The binder covers a surface where helices, loops and strands meet on a transcriptional regulator from Oceanicaulis. Acidic side chains line this patch, alongside hydrophobic and basic ones.

Target sequence: MTQPAEAFRHPDRLKLCAFLSPLEEADFQSLKDFVGVSDALMSKHLKALESLGLVKTEKRKHEGRQRTWVSLTREGRAALTDHINHLKSLIDMAGS

Starting binder, a nanobody: QVQLQESGGGLVQAGGSLRLSCAASGSVSSIRIMGWYRQAPGKLRELVAAIKRDGTLFYADSVKGRFTISRDNAKNTVYLQMNSLKAEDTAVYYCNAFVVIRRRATTYWGQGTQVTVSS

Co-folded model of the target and the binder:
């Protein structure tokens, strides 16, 4: 099991990566509200994912307000896709 | 690019009712979810009720059966009908809009409206 696949065993981290998958980016508040955790816990999740190269964060102004933007990296998208395909293969084996 | 304006807060006795309104303007066609959060002093902001573009509804367990969220699409306005109010419903109520534009997701918040329930 690779280090990126280990991150997806945490439900909140998988959930936030899944949320980001159809998007180029989302602001911190949107992710926090979706996952339903405190600022501190969201920051801990993002640091863990960022240290694995799966997400990146960037502070930028948007409509006059400073926002923290979060996106999946190319590596993060690939790792998530691999994880989802693995789950699909397990499901296919169970239904055969 | 979305502005939210709440109204309808105030002081009400326990057992009473209030109706909150949140009017959205700007890029309203990009709104995917509108809803209400509340925050009491010293507590985390919590989701109270939400309505998705497809009409799907969500309610926090603490308000089920007492609060009703609804939408007037012609006015781009979401309402929260709050019945059987309790002291624990005292909070600042914030309107929230979840927006996606060009695959960028963000949220917009209103300024908040105070609801105070007296015993």
């Amino acid at each position: 099991m690779t280090q990126p696949a280990e991150a997806f065993r945490h439900p909140d981290r998988l959930k936030l990566c899944a949320f980001l998958s159809p998007l180029e980016e989302a602001d911190f508040q949107s992710l926090k509200d979706f996952v339903g955790v405190s600022d501190a816990l969201m920051s801990k999740h993002l640091k863990a994912l960022e240290s694995l190269g799966l997400v990146k964060t960037e502070k930028r102004k948007h409509e006059g307000r400073q926002r923290t933007w979060v996106s999946l990296t190319r590596e993060g998208r690939a790792a998530l896709t691999d994880h989802i395909n693995h789950l699909k293969s397990l499901i296919d084996m169970a239904g055969s | 690019q979305v502005q939210l304006q709440e109204s309808g807060g105030g002081l009400v006795q326990a057992g009473g009712s209030l109706r909150l309104s949140c009017a959205a303007s700007g890029s309203v066609s990009s709104i995917r979810i509108m809803g209400w959060y509340r925050q009491a002093p010293g507590k985390l902001r919590e989701l109270v009720a939400a309505i998705k573009r497809d009409g799907t509804l969500f309610y926090a367990d603490s308000v089920k059966g007492r609060f009703t969220i609804s939408r007037d699409n012609a006015k781009n306005t979401v309402y929260l009908q709050m019945n059987s109010l309790k002291a624990e419903d005292t909070a600042v109520y914030y309107c929230n809009a979840f927006v996606v534009i060009r695959r960028r997701a963000t949220t917009y918040w209103g300024q908040g409206t105070q609801v105070t329930v007296s015993s």

Residues are numbered sequentially along each chain, not by an antibody scheme. All structures and shifts in binding here are computed, not measured. Each trial changes the template, the best binder so far, which at first grips mainly through its CDR3 loop.

## Trial 1

In CDR3, Phe98 rests on target Phe19 and Ser30, while Thr106 hydrogen-bonds to target Asp27 and Arg67 and touches Trp69. Does Phe98Tyr/Thr106His bind less well than the template?

Result: Yes, it is predicted to bind less well. No reliable pose emerges, so the new contacts are unknown. Both side chains grow and may crowd their sites.

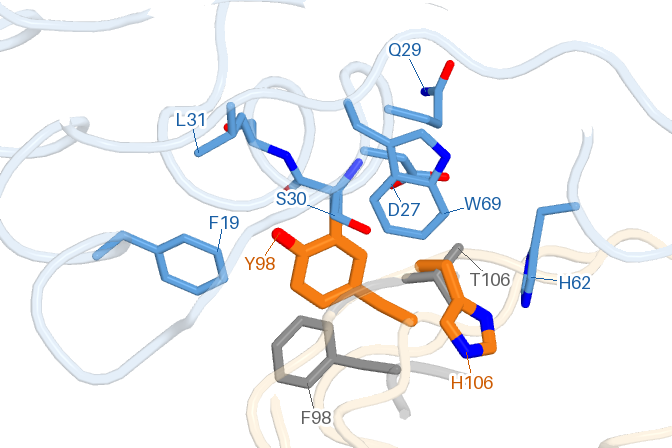
Phe98Tyr/Thr106His near target Phe19, Asp27, Ser30 and Trp69, with old side chains gray, new ones orange and target residues blue. Only one of the repeated predictions is pictured each time, with dashes for its possible hydrogen bonds; only those that persist from model to model count as bonds in the text.

## Trial 2

CDR3's Arg104 forms a salt bridge with target Glu25 and lies against Trp69, near the like-charged Arg60. Binder Tyr108 hydrogen-bonds to target Glu63. Is Arg104Trp/Tyr108Gln a better binder?

Result: No, it is predicted to be much poorer. Its placement is uncertain, but tryptophan cannot keep the salt bridge, and glutamine may fall short of Glu63.

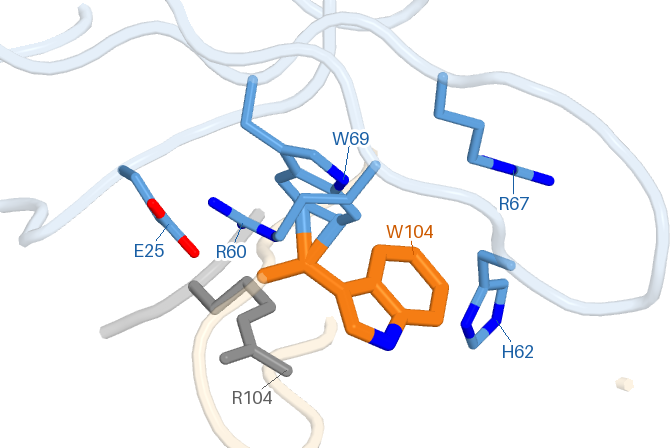
Arg104Trp near target Glu25, Arg60 and Trp69.

## Trial 3

In CDR3, Asn96, Val100 and Arg102 only graze target Asp33, Leu23 and Glu24, respectively. Which way does binding move with Asn96Gln/Val100Pro/Arg102Thr?

Result: Sharply downward in the prediction, with no dependable pose. Such light contacts hardly explain the loss, though proline could distort the loop.

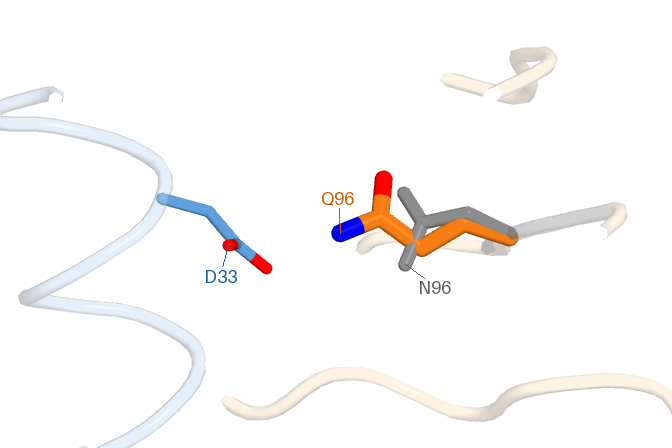
Asn96Gln beside target Asp33, with the variant laid onto the template's pose.

## Trial 4

Binder Arg103 lies on target Leu23 and holds Glu24 through both backbone bonding and a salt bridge. Its neighbour Arg102 just brushes Glu24. In which direction does Arg102Lys/Arg103Trp push binding?

Result: Downward, as modelled, and the arrangement is unresolved. Lysine preserves a charge where tryptophan removes one, making position 103 the likelier cause.

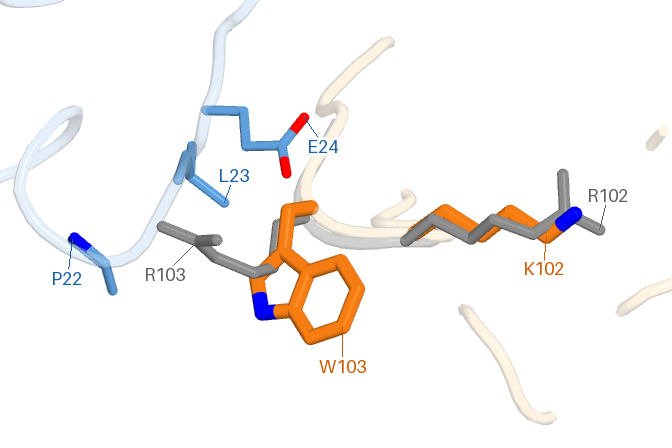
Arg102Lys/Arg103Trp near target Pro22, Leu23 and Glu24.

## Trial 5

Binder Asn96 and Arg102 skim target Asp33 and Glu24, while Arg104 pairs with target Glu25. Does Asn96Tyr/Arg102Ala/Arg104Phe weaken binding?

Result: Yes, weaker binding is predicted, without a trustworthy pose. Removing positive charge beside the target's glutamates may cost attraction.

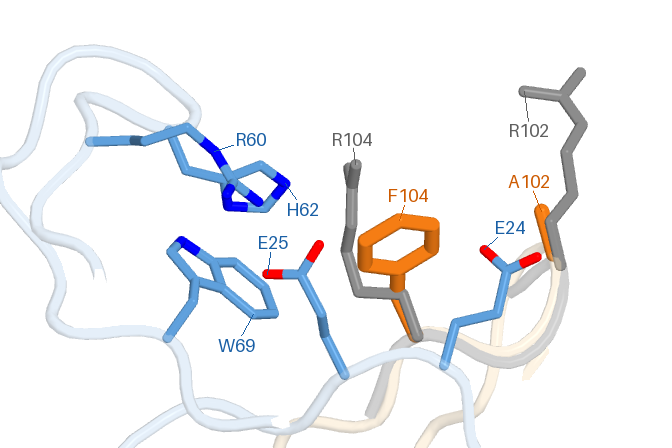
Arg102Ala/Arg104Phe near target Glu24, Glu25 and Trp69.

## Trial 6

Binder Phe98 sits against target Phe19 and Ser30, and Arg104 against target Glu25 and Trp69. Does Phe98Tyr/Arg104Asn make a better binder?

Result: No, a poorer one is expected, and its position is unclear. Asparagine lacks arginine's reach and charge, while tyrosine's hydroxyl may fit badly near Phe19.

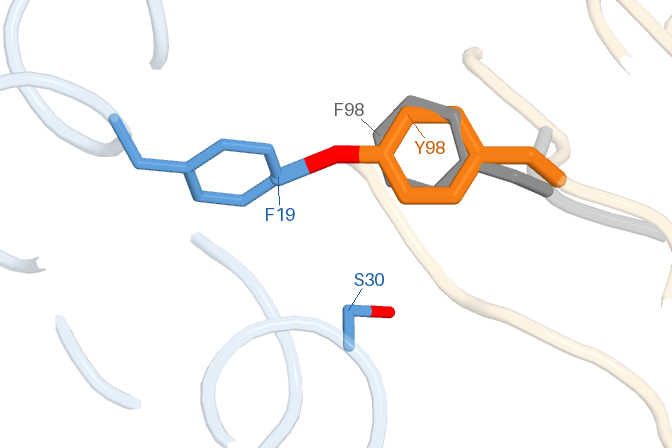
Phe98Tyr beside target Phe19 and Ser30.

## Trial 7

Binder Arg103, Arg104 and Tyr108 engage target Glu24, Glu25 and Glu63, respectively. What happens to binding with Arg103Thr/Arg104Met/Tyr108Asn?

Result: Predicted binding deteriorates. The model settles on no pose, but neutral replacements cannot form the salt bridges, which plausibly contributes.

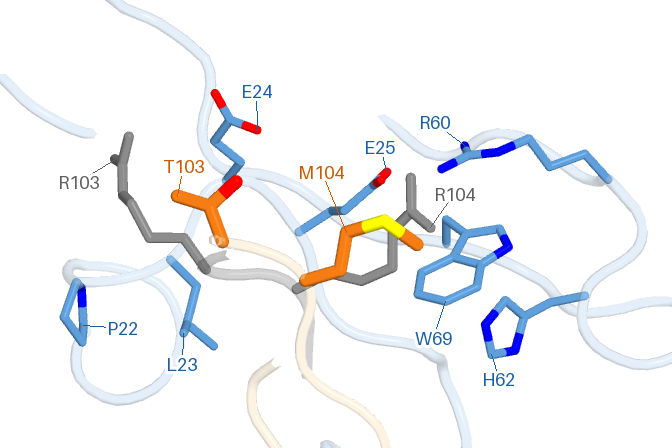
Arg103Thr/Arg104Met near target Leu23, Glu24, Glu25 and Trp69.

## Trial 8

Binder Phe98 contacts target Phe19 and Ser30, and Val100 scarcely reaches target Leu23. Binder Thr106 bonds to target Asp27 and Arg67 beside Trp69. Where does Phe98Leu/Val100Ile/Thr106Val push binding?

Result: Strongly upward in the prediction, and this variant becomes the template. Leu98 keeps the same partners, Ile100 settles onto target Phe19 and Leu23, and Val106 trades its hydrogen bonds for packing against target His62, Arg67 and Trp69. Binder Tyr37 and Asn96 gain hydrogen bonds to target Gln29 and Asp33, respectively. A closer hydrophobic fit probably helps, though no single change can take the credit.

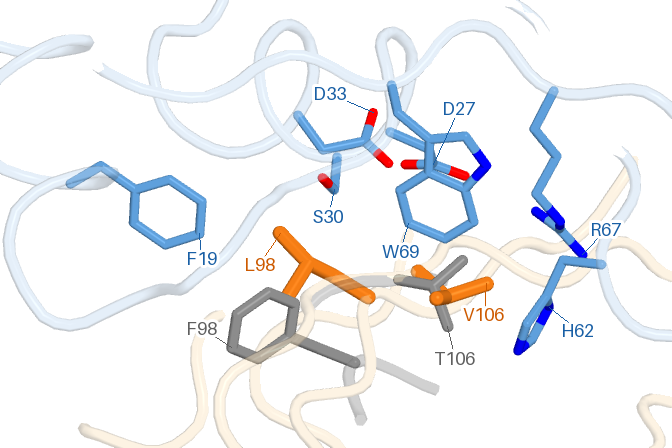
Phe98Leu/Thr106Val among target Phe19, Ser30, His62, Arg67 and Trp69.

## Trial 9

Binder Val106 now nestles against target His62, Arg67 and Trp69, while Arg104 and Tyr108 hold target Glu25 and Glu63. Does Arg104Tyr/Val106Leu/Tyr108Asn bind less well than the new template?

Result: Yes, less well, by prediction. Leu106 adds contact with target Asp27, but Tyr104 lies on Glu24 and Glu25 without a salt bridge, and Asn108 loses Glu63. The extra packing apparently cannot repay those polar losses.

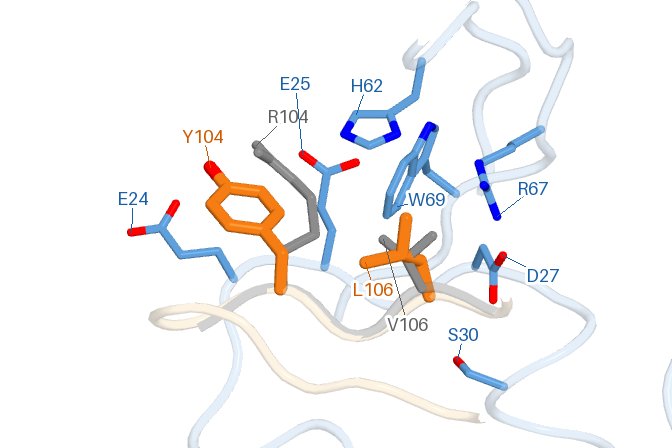
Arg104Tyr/Val106Leu near target Glu24, Glu25, Asp27, His62 and Trp69.

## Trial 10

Binder Asn96 hydrogen-bonds to target Asp33, Arg103 bonds to the backbone at target Pro22 and Glu24, and Arg104 pairs with target Glu25. Is Asn96Lys/Arg103Met/Arg104Phe the better binder?

Result: No, it is computed to be far poorer. Lys96 gains a salt bridge to Asp33, but Met103 loses the Pro22 bond and Phe104 the Glu25 bridge. Binder Leu98 also leaves target Phe19, and Tyr37 loses target Gln29. One new charge pair seems unable to offset such widespread loosening.

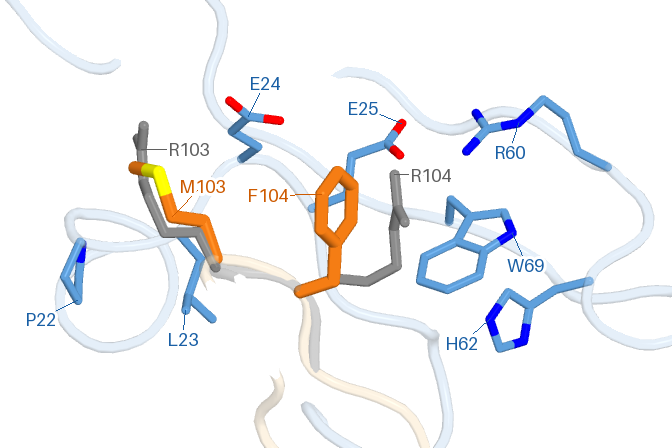
Arg103Met/Arg104Phe near target Pro22, Glu24, Glu25 and Trp69.

## Trial 11

CDR3's Ala105 touches target Phe19 and Ala26, and its backbone bonds to those of Glu25 and Asp27. Binder Ile100 covers target Phe19 and Leu23, and Arg104 bridges to Glu25. How does binding shift with Ile100Leu/Arg104Gly/Ala105Val?

Result: Steeply downward, as modelled, leaving the pose in doubt. Glycine sheds the charge and adds flexibility, while branched valine may crowd the paired backbones.

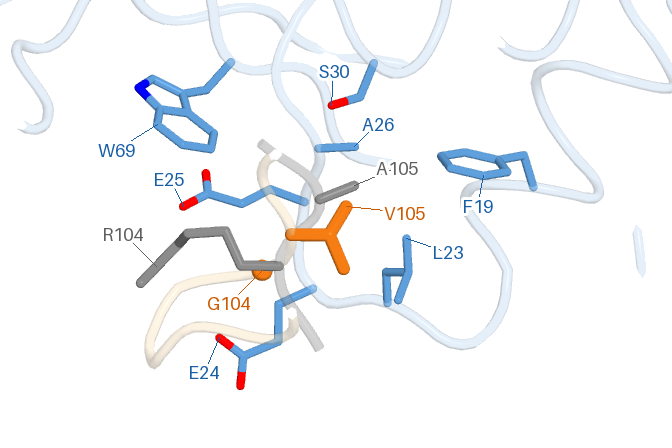
Arg104Gly/Ala105Val near target Phe19, Glu25, Ala26 and Trp69.

## Trial 12

Binder Ile100 and Ala105 share target Phe19, with Ala105 also bonded to the target strand at Glu25 and Asp27. Which way does Ile100Tyr/Ala105Pro drive binding?

Result: Far downward in the prediction, with no credible placement. Proline has no backbone NH to donate, so it probably disrupts the pairing, and tyrosine may overfill the space by Phe19.

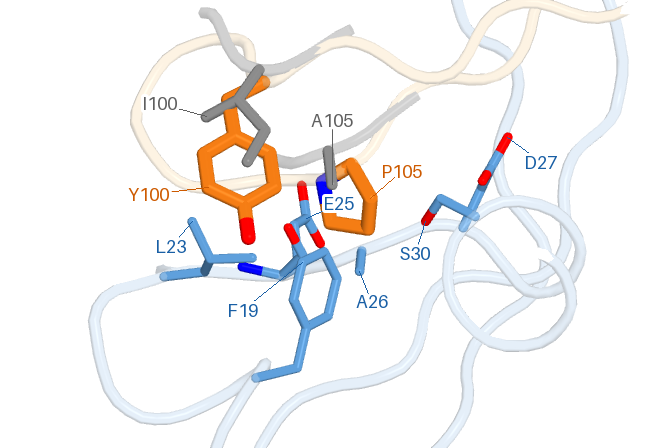
Ile100Tyr/Ala105Pro near target Phe19, Leu23, Glu25 and Asp27, with the variant laid onto the template's pose.

## Trial 13

In the template, neither Phe58 in CDR2 nor Arg102 in CDR3 keeps a steady contact with the target. Does Phe58Arg/Arg102Ser bind less well?

Result: No, it is predicted to bind better, and it becomes the template. Arg58 hydrogen-bonds to the backbone of target Asp33 and touches Gly36, despite the like-charged Lys15 nearby. Ser102 stays clear of the target, and binder Val106 stops packing against target Arg67. Arginine's reach to the end of the target helix is the likelier source of the gain, although the changes come together.

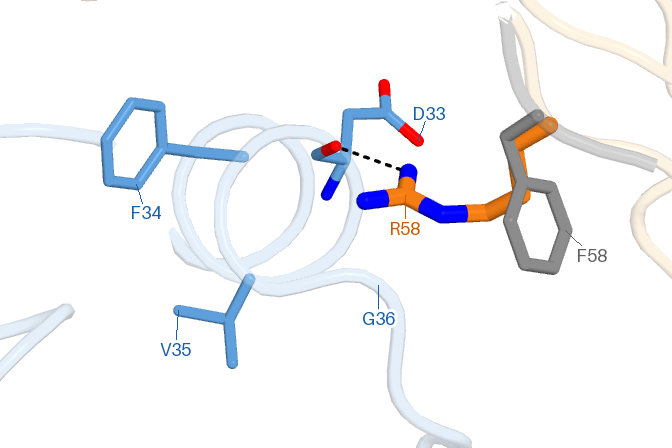
Phe58Arg beside target Asp33, Phe34, Val35 and Gly36.

## Trial 14

CDR3's Thr107 hydrogen-bonds to target Ser30 and, through its backbone, to Asp27 and Arg67. Binder Val106 lies on target His62 and Trp69, and Arg103 pairs with target Glu24. Does Arg103Tyr/Val106Asn/Thr107Tyr improve on the template?

Result: No, it is expected to bind much more weakly, and no firm pose appears. Beyond the lost charge, a bulky ring at 107 may break up the bonding around Ser30.

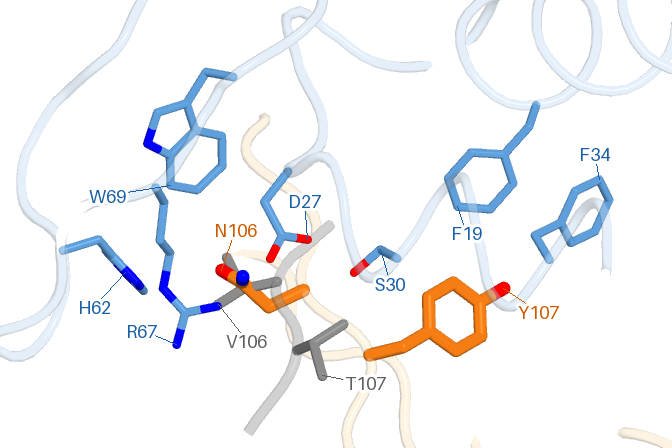
Val106Asn/Thr107Tyr near target Asp27, Ser30, His62, Arg67 and Trp69.

## Trial 15

Binder Arg58 bonds to target Asp33, Ala105 fits against target Phe19 and Ala26, and Thr107 links target Asp27, Ser30 and Arg67. What direction does binding take with Arg58Phe/Ala105Leu/Thr107Ser?

Result: Predicted binding falls markedly. Phe58 loses hold of the target. Leu105 keeps the backbone pairing but exchanges target Phe19 for Ser30, and Ser107 bonds only to Ser30. Binder Tyr37 and Asn96 also lose hydrogen bonds, suggesting that the nanobody sits differently.

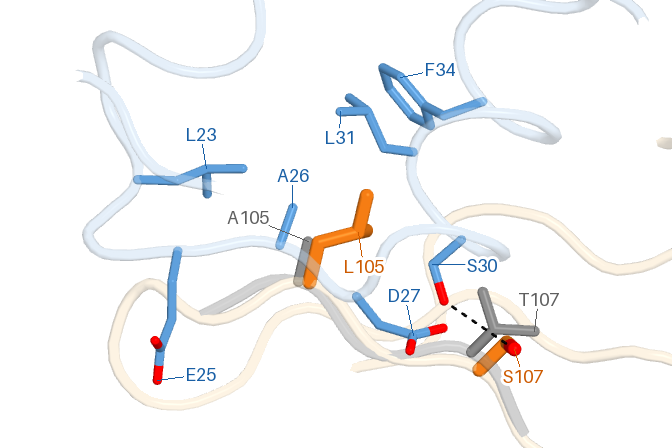
Ala105Leu/Thr107Ser near target Glu25, Ala26, Asp27 and Ser30.

## Trial 16

Ile33 in the binder's CDR1 lightly touches target Asp33 and Phe34. Binder Leu98 meets target Phe19 and Ser30, and Val106 target His62 and Trp69. Which way does Ile33Leu/Leu98Pro/Val106Asp send binding?

Result: Downward, according to the model. Leu33 rests on target Asp33, while Pro98 leaves target Phe19 for Asp33 and Phe34. Asp106 gains a salt bridge to target Arg67 but sits near the like-charged Asp27, and binder Thr107 loses backbone bonds. Repulsion and lost packing may outweigh the new bridge.

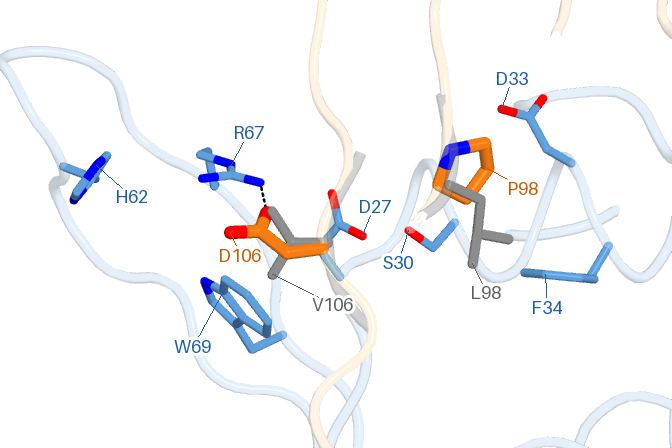
Leu98Pro/Val106Asp near target Asp27, Ser30, Phe34, Arg67 and Trp69.

## Trial 17

Binder Ala105 pairs with the target strand beside Ala26, and Thr107 bonds to target Ser30 and touches Gln29. Does Ala105Tyr/Thr107Ser bind less well than the template?

Result: Yes, far less well in the prediction, and its pose is undetermined. Tyrosine probably needs more room than alanine's site offers, though serine may contribute to the loss.

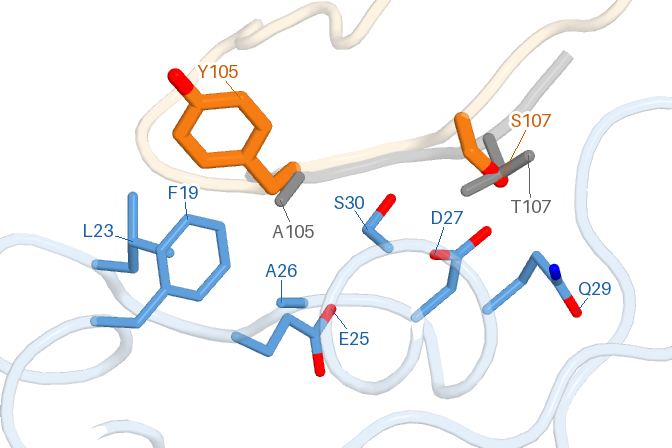
Ala105Tyr/Thr107Ser near target Phe19, Ala26, Asp27 and Ser30.

## The final design

The best design combines trials 8 and 13, carrying Phe58Arg/Phe98Leu/Val100Ile/Arg102Ser/Thr106Val. It is predicted to bind far better than the start, with a confidently modelled interface.

Final sequence: QVQLQESGGGLVQAGGSLRLSCAASGSVSSIRIMGWYRQAPGKLRELVAAIKRDGTLRYADSVKGRFTISRDNAKNTVYLQMNSLKAEDTAVYYCNALVIISRRAVTYWGQGTQVTVSS

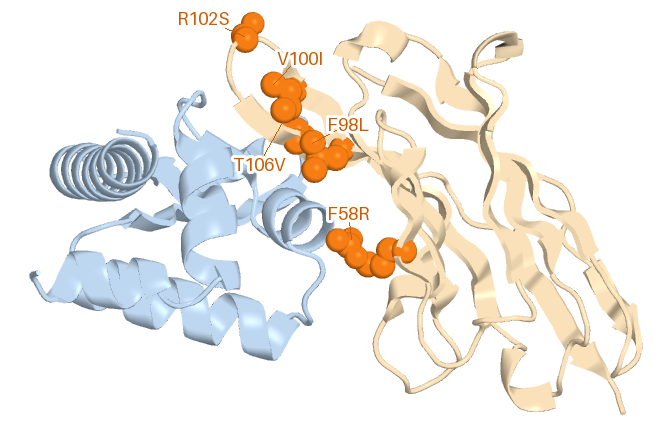
The whole final complex, with the target pale blue, the binder pale orange and side chains that differ from the start as orange spheres.

## What this target wants

The predictions favor a CDR3 whose backbone pairs with the target from Glu24 to Asp27, with a small alanine at binder position 105 and threonine at 107 bonding to target Ser30. They favor arginines at 103 and 104 facing target Glu24 and Glu25. Moderate aliphatic side chains suit the packing sites: Leu98 and Ile100 over target Phe19, and Val106 against target His62 and Trp69.

Around this core, the favored binder uses Tyr108 to hydrogen-bond to target Glu63, Tyr37 and Asn96 to bond to target Asp33, and Arg58 to reach that residue's backbone. Position 102 appears not to need a charge.

Every trial combines changes, so advice on single positions remains inference. With that caution, the predictions argue against neutral replacements at 103 and 104, anything larger than alanine at 105, prolines at the tested CDR3 sites, and new salt bridges bought at the expense of existing packing and hydrogen bonds.